The starting design is an 88-residue minibinder that lays its second and third helices across the helices and loops of its target, a DUF4326 domain-containing protein from Pseudomonadota. Every structure and outcome described here is a computer prediction, and none has been measured.

Target sequence: MDKPKRIQLSRAKGWRMPPNTVKVDRTTKWGNPFVPGKPAPFGPTKGAIVADKRHAFVLFRSLAPLDAKLVAAARAELAGRNLACWCGKPDPYEDACHAAVLLELANAEEVAVLKEAIGG

Starting design: SKKEIKEKLRKVIDKLKKLMKSIFRTFPVDPADKAVARQILRAILKKLNKDDDENDEETIKEIIEWIKFLRVLLIEIIRRAKKKRKHQ

Backbone model:
Amino acid sequence: MDKPKRIQLSRAKGWRMPPNTVKVDRTTKWGNPFVPGKPAPFGPTKGAIVADKRHAFVLFRSLAPLDAKLVAAARAELAGRNLACWCGKPDPYEDACHAAVLLELANAEEVAVLKEAIGG
Amino acid sequence: SKKEIKEKLRKVIDKLKKLMKSIFRTFPVDPADKAVARQILRAILKKLNKDDDENDEETIKEIIEWIKFLRVLLIEIIRRAKKKRKHQ
Repeated sequence: MDKPKRIQLSRAKGWRMPPNTVKVDRTTKWGNPFVPGKPAPFGPTKGAIVADKRHAFVLFRSLAPLDAKLVAAARAELAGRNLACWCGKPDPYEDACHAAVLLELANAEEVAVLKEAIGG
Repeated sequence: SKKEIKEKLRKVIDKLKKLMKSIFRTFPVDPADKAVARQILRAILKKLNKDDDENDEETIKEIIEWIKFLRVLLIEIIRRAKKKRKHQ
């Protein structure tokens, strides 16, 4: 019905997870596997040290589409659902949060159009 | 032959490297996007240059997949750079 959104988790008293929302922070299987200060665990950059949070986000944004198992899982389990994480309020121009990447992977017909254009 | 395939891949990678440099000169690309694109290119070159007769077919498949991915990533990088320019 409404387009799924990225939700900021809150510790405020009385705050509750909105309906149709999945937690995707680092305590879940959906967490960003690229951790600042640690080697990249997979992909063409495997073994390279992740420099900082920005680098971790861009690595995930760049490499997650290559992970067929992750993409399939995101489409099966996350499509049409809001995704919640602790990252700050979404920026209207860029949400530099791995949850935003998952949201796109799970729901993106635009990504499919881009892939088609490159293959053609 | 294996040697001929690797030579063809080298030529494709060289073209991709030139394209990548041209993109970075032409558009206001995010430094983090530049860094990741360069990391992927280095990984492709490292895998191409590895002496690994035992894994050549799998290696060639991986190189081809990473080349395709880097092309997709570069198009997305351009799209982001153009969008950012519009808002500045």

Binder Asp30, in a loop, and Asp33, in the second helix, form salt bridges with target Arg54 and Arg61, respectively. Further along that helix, binder Val36, Gln39, Ile40 and Ala43 cover a surface made of target Pro44, Thr45, His55, Val58 and Leu59. From the third helix, binder Trp66, Phe69 and Leu73 meet target Pro44, Ser62, Leu63 and Leu66, while binder His87 reaches target Tyr93. Each variant makes one substitution in the working design, the best binder so far, and is compared with it.

What happens with histidine in place of Val36, which rests against target Val58 and Leu59? The variant comes out behind in the prediction, and valine stays. The binder can no longer be placed reliably on the target, probably because a larger, more polar ring fits poorly against these hydrophobic side chains.

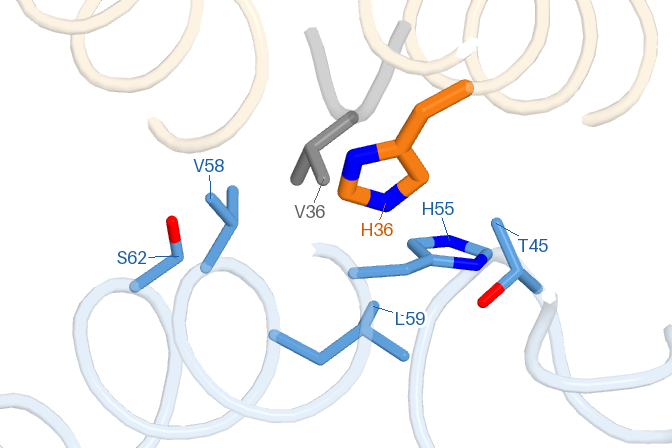
Binder Val36 (gray) and its histidine replacement (orange) are shown with target His55, Val58 and Leu59 (blue). These views use one predicted model apiece and draw its polar contacts as dashes; some don't hold up in repeat predictions, and the text doesn't count them.

Binder Ile40 lies against target Pro44, so how does glutamine fare in its place? It falls behind and is set aside. No dependable binding arrangement emerges, which suggests that the proline ring is better matched by hydrocarbon than by an amide needing hydrogen-bond partners.

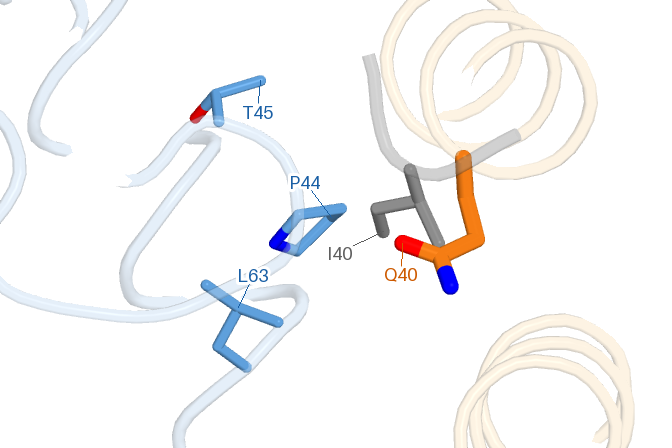
Glutamine replaces binder Ile40 near target Pro44, Thr45 and Leu63.

What about lysine in place of Glu62, a third-helix residue with no lasting target contact? The two designs come out level, so glutamate remains. Lysine finds no partner either, which may be why reversing the charge matters so little.

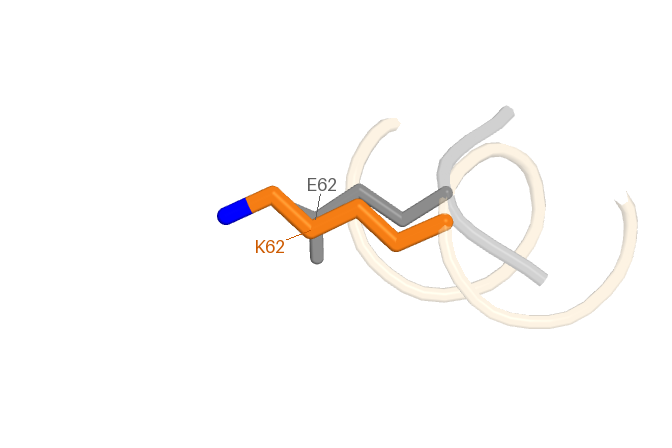
Lysine replaces binder Glu62, with no target residue nearby.

Binder Gln39 touches target Thr45 and hydrogen-bonds to target His55; what does lysine do in its place? The prediction puts this variant behind, and it is dropped. Its position on the target becomes uncertain. Lysine brings a positive charge and, unlike an amide, cannot accept a hydrogen bond, and either difference could be responsible.

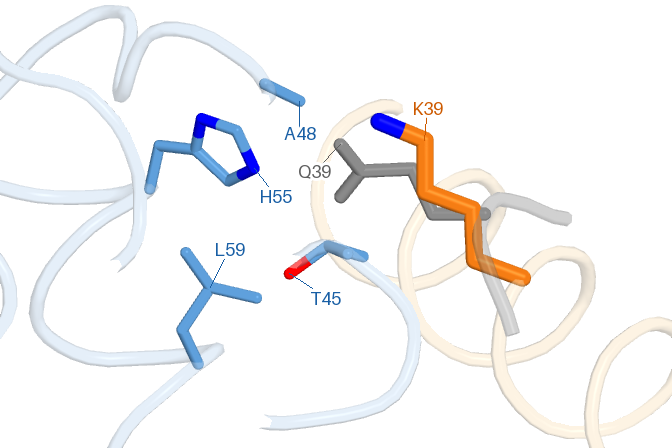
Lysine replaces binder Gln39 among target Thr45, Ala48, His55 and Leu59.

How does the design respond to histidine in place of Arg71, a third-helix residue with no consistent target partner at this stage? It holds even, and arginine is retained. Histidine also stays clear of the target, leaving the interface much as it was.

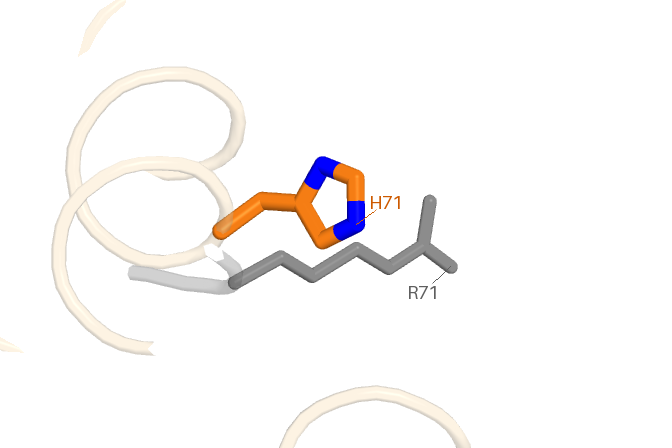
Histidine replaces binder Arg71, with no target residue close enough to show.

What follows from leucine in place of Ala35, which sits in the second helix without steadily touching the target? This variant comes out ahead and becomes the working design. Leu35 lies against target His55, so the longer side chain probably helps by covering a ring that alanine's methyl group cannot reach.

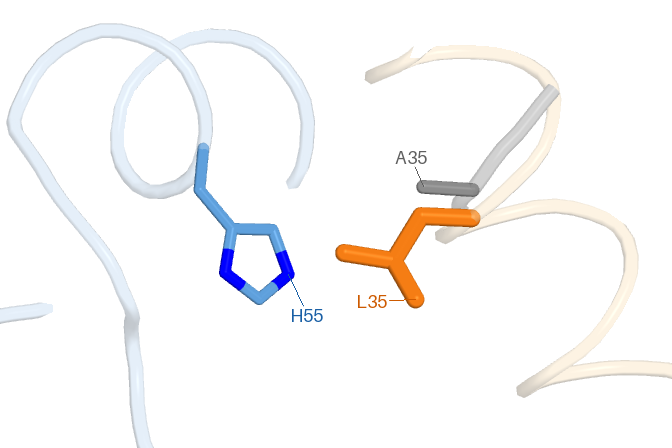
Leucine replaces binder Ala35 beside target His55.

Binder Lys84, late in the third helix, has no regular target contact; how does tyrosine compare in its place? The result is a tie, and lysine stays. The new ring meets target Tyr93, and binder Val72 picks up target Leu114, showing that added contacts need not improve a prediction.

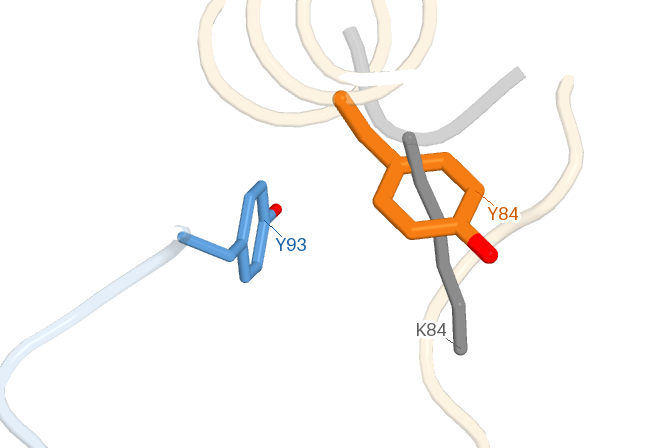
Tyrosine replaces binder Lys84 beside target Tyr93.

What does arginine do in place of Ile40, the neighbor of target Pro44? It comes out far behind and is discarded. As with glutamine, the binder has no convincing placement. Both results point to a preference for a nonpolar side chain, with arginine's length and charge likely making the mismatch greater.

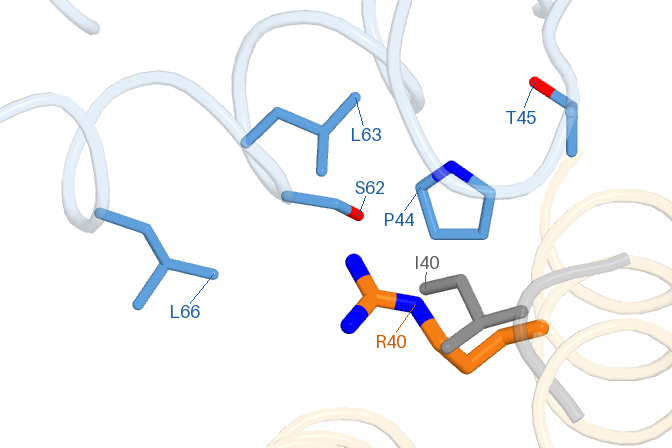
Arginine replaces binder Ile40 near target Pro44, Leu63 and Leu66.

How does leucine fare in place of Gln39, which in the working design leans on target Thr45? The variant lands far behind, so glutamine is kept. The modelled complex is too uncertain to supply contacts. Since both a charged and a hydrophobic replacement lose ground, this site seems to prefer a neutral polar group.

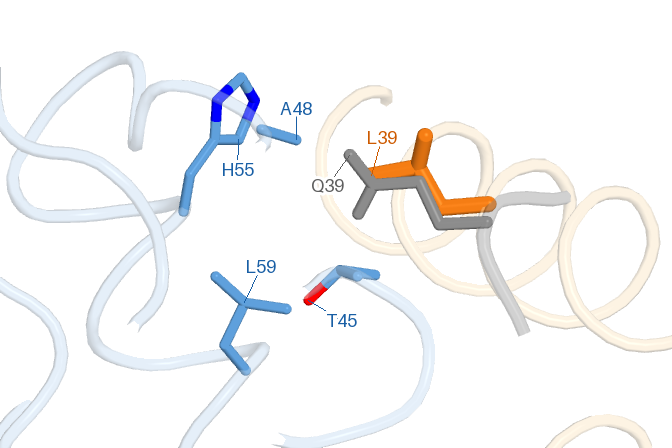
Leucine replaces binder Gln39 among target Thr45, Ala48, His55 and Leu59.

Binder Asp30 forms a salt bridge with target Arg54; what comes of arginine in its place? The prediction leaves it far behind, and aspartate stays. The binder finds no clear position, plausibly because an attractive pair has become two neighboring positive charges.

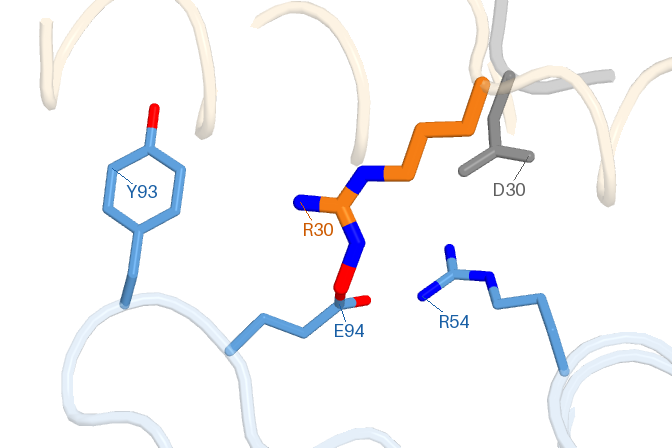
Arginine replaces binder Asp30 near target Arg54, Tyr93 and Glu94.

What about tyrosine in place of Asp33, the salt-bridge partner of target Arg61? It comes out about even and is not adopted. Tyr33 settles against target Val58, while binder Glu76 takes up a salt bridge with target Arg61. Amid other small shifts, these contacts may make up for the lost pairing.

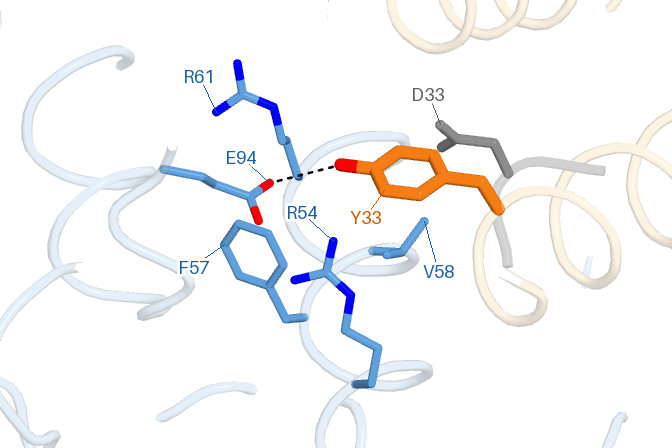
Tyrosine replaces binder Asp33 near target Arg54, Val58 and Arg61.

What is the effect of alanine in place of Val36, which contacts target Val58 and Leu59? The variant comes out far ahead, and Ala36 joins Leu35 in the working design. Alanine only grazes target His55, Val58 and Leu59. Nearby, binder Asp30 now fits against target Arg54, and binder Ala32 trades target Val58 for target Arg54 and His55. Binder Arg80 also loses its close approach to the similarly charged target Arg61. Taken with the histidine result, this suggests a tight spot where a small side chain lets the whole helix seat better.

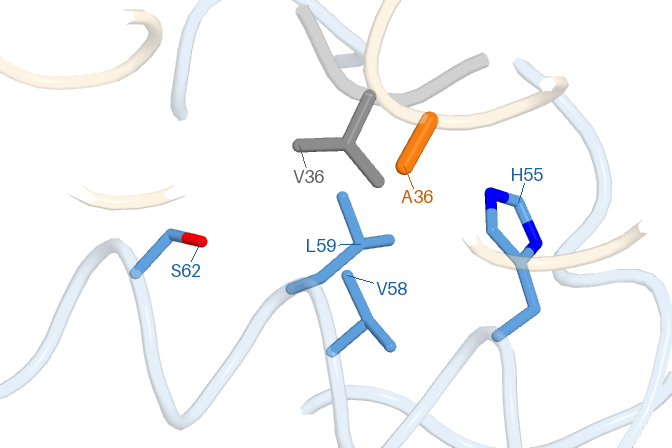
Alanine replaces binder Val36 opposite target His55, Val58 and Leu59.

Binder Glu65, in the third helix, just brushes target Leu66; how does histidine do in its place? It comes out far behind, and glutamate remains. The binder's placement becomes unreliable, an effect that so faint an original contact does not explain.

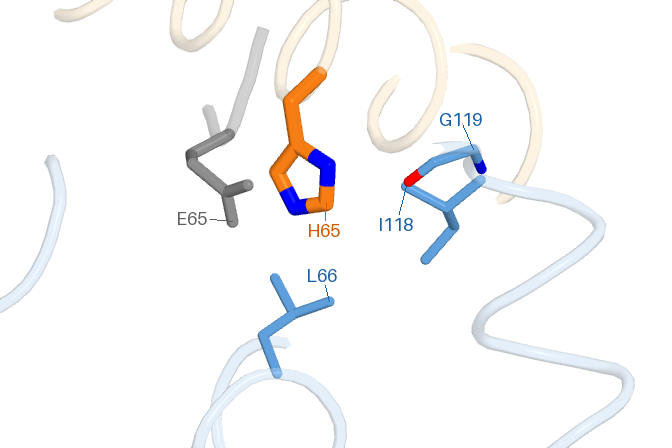
Histidine replaces binder Glu65 near target Leu66, Ile118 and Gly119.

What happens with arginine in place of Lys11, which lies in the first helix away from the target? Neither design pulls ahead, so lysine stays. Arginine preserves the charge and likewise makes no lasting contact. A salt bridge between binder Arg79 and target Glu104 disappears at no apparent cost.

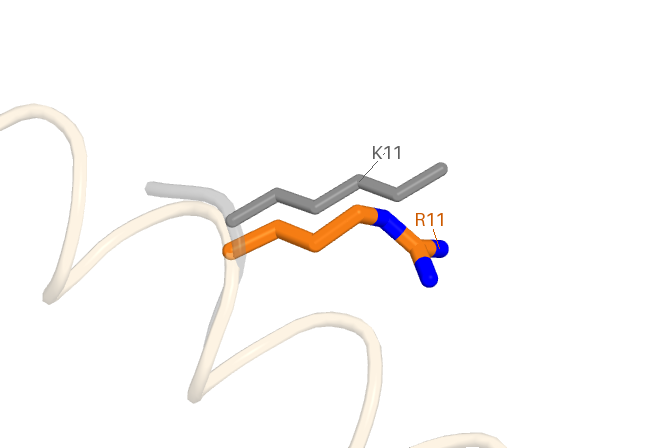
Arginine replaces binder Lys11, with no target residue in range.

With Ala36 present, binder Asp30 both rests against target Arg54 and pairs with its charge; how does arginine in place of Asp30 fare now? Again it finishes far behind and is dropped. No trustworthy complex forms in the prediction, which strengthens the inference that a positive charge is unwelcome here.

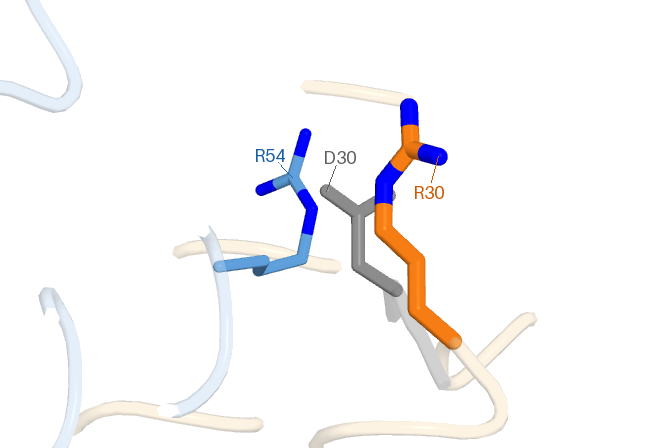
Arginine replaces binder Asp30 beside target Arg54.

What does glycine do in place of Glu76, which lies along target Arg61? This variant falls far behind, and glutamate is retained. Glycine offers no contact, binder Arg80 again crowds target Arg61, and binder Asp33 loses a salt bridge with target Arg54. Binder Val72 and Leu73 also lose touch with target Ser62 and Val58, respectively. Removing an acidic side chain from among arginines may be the cause, as may glycine's tendency to loosen a helix.

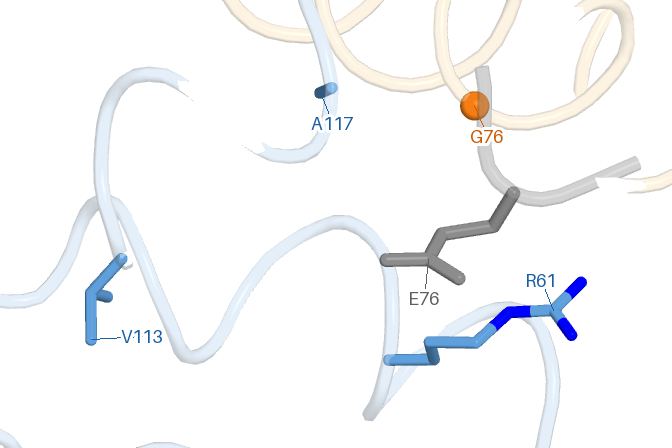
Glycine replaces binder Glu76 near target Arg61, Val113 and Ala117.

Binder Phe69 nestles among target Pro44, Ser62, Leu63 and Leu66; what follows from tyrosine in its place? The prediction puts it ahead, and Tyr69 enters the working design. The ring keeps target Pro44, Leu63 and Leu66 but gives up Ser62, and binder Val72 parts from target Leu66. No hydrogen bond to the target appears for the added hydroxyl, so the contacts leave the gain unexplained.

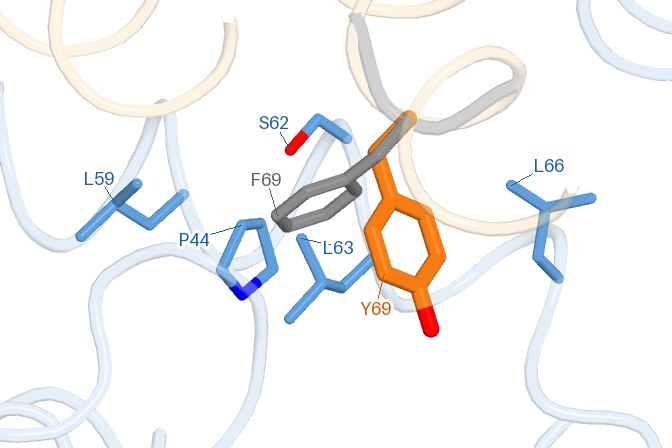
Tyrosine replaces binder Phe69 among target Pro44, Ser62, Leu63 and Leu66.

How does phenylalanine fare in place of Leu73, which sits against target Val58 and Ser62? It comes out far behind, so leucine stays. The binder loses its well-defined position. Both side chains are hydrophobic, making shape the likelier problem, as a broad, rigid ring may hold the helices apart.

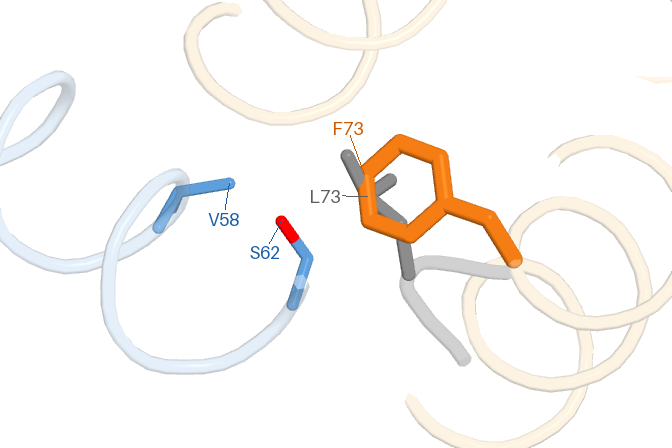
Phenylalanine replaces binder Leu73 opposite target Val58 and Ser62.

With Tyr69 present, binder Glu65 has no persistent target contact; what does histidine do in its place? The variant comes out level and is not carried forward. His65 skims target Leu66, while binder Glu76 moves away from target Glu104 and binder Arg80 no longer lies against target Tyr93 and Glu94. The same substitution falls far behind alongside Phe69, and the contacts do not say why, so an outcome in one design may not transfer even to a close relative.

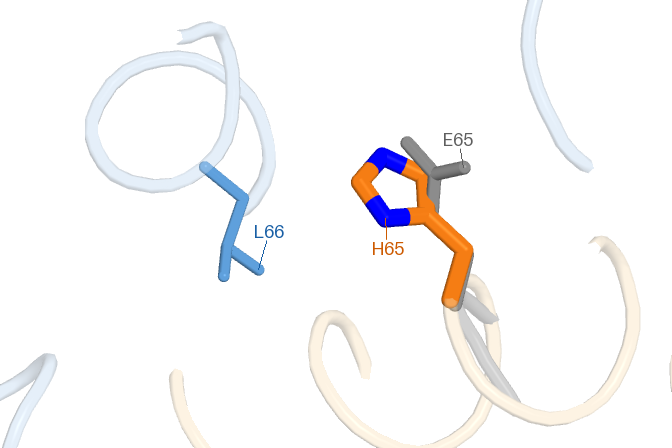
Histidine replaces binder Glu65 beside target Leu66.

The best design overall carries leucine in place of Ala35, alanine in place of Val36 and tyrosine in place of Phe69. It comes out far ahead of the starting design, and its interface is predicted with confidence.

Final design: SKKEIKEKLRKVIDKLKKLMKSIFRTFPVDPADKLAARQILRAILKKLNKDDDENDEETIKEIIEWIKYLRVLLIEIIRRAKKKRKHQ

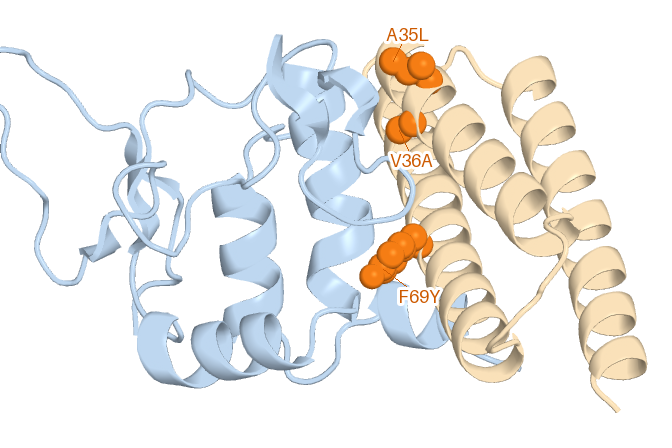
The final complex shows the target in pale blue and the binder in pale orange, with the side chains changed from the start as orange spheres.

Against this target, the predictions favor a binder that offers acidic side chains to target Arg54 and Arg61. Binder Asp30 pairs with the first, Asp33 pairs with both, and Glu76 lies against the second. Position 33 also tolerates tyrosine, perhaps because Glu76 can take over a salt bridge. Along the second helix, the favored pattern is leucine at 35 to reach target His55, a small residue at 36, a neutral amide at 39 to hydrogen-bond with that same histidine, and a nonpolar side chain at 40 against target Pro44.

On the third helix, the predictions favor an aromatic ring at 69, tyrosine over phenylalanine, for the patch formed by target Pro44, Leu63 and Leu66, along with leucine at 73. Binder Trp66 adds to the cover over target Pro44, binder Val72 and Ile75 meet target Val113, and the end of the helix lies against target Tyr93, though these contacts are largely untested by substitution.

The choices to avoid, as modelled, are positive charge at 30, bulk at 36 or 73, lysine or leucine at 39, polar or charged groups at 40, and glycine at 76. Histidine at 65 is a risk with no predicted benefit. Above all, the predictions favor side chains sized to let the helices sit well against the target, even when that means one residue touches it less.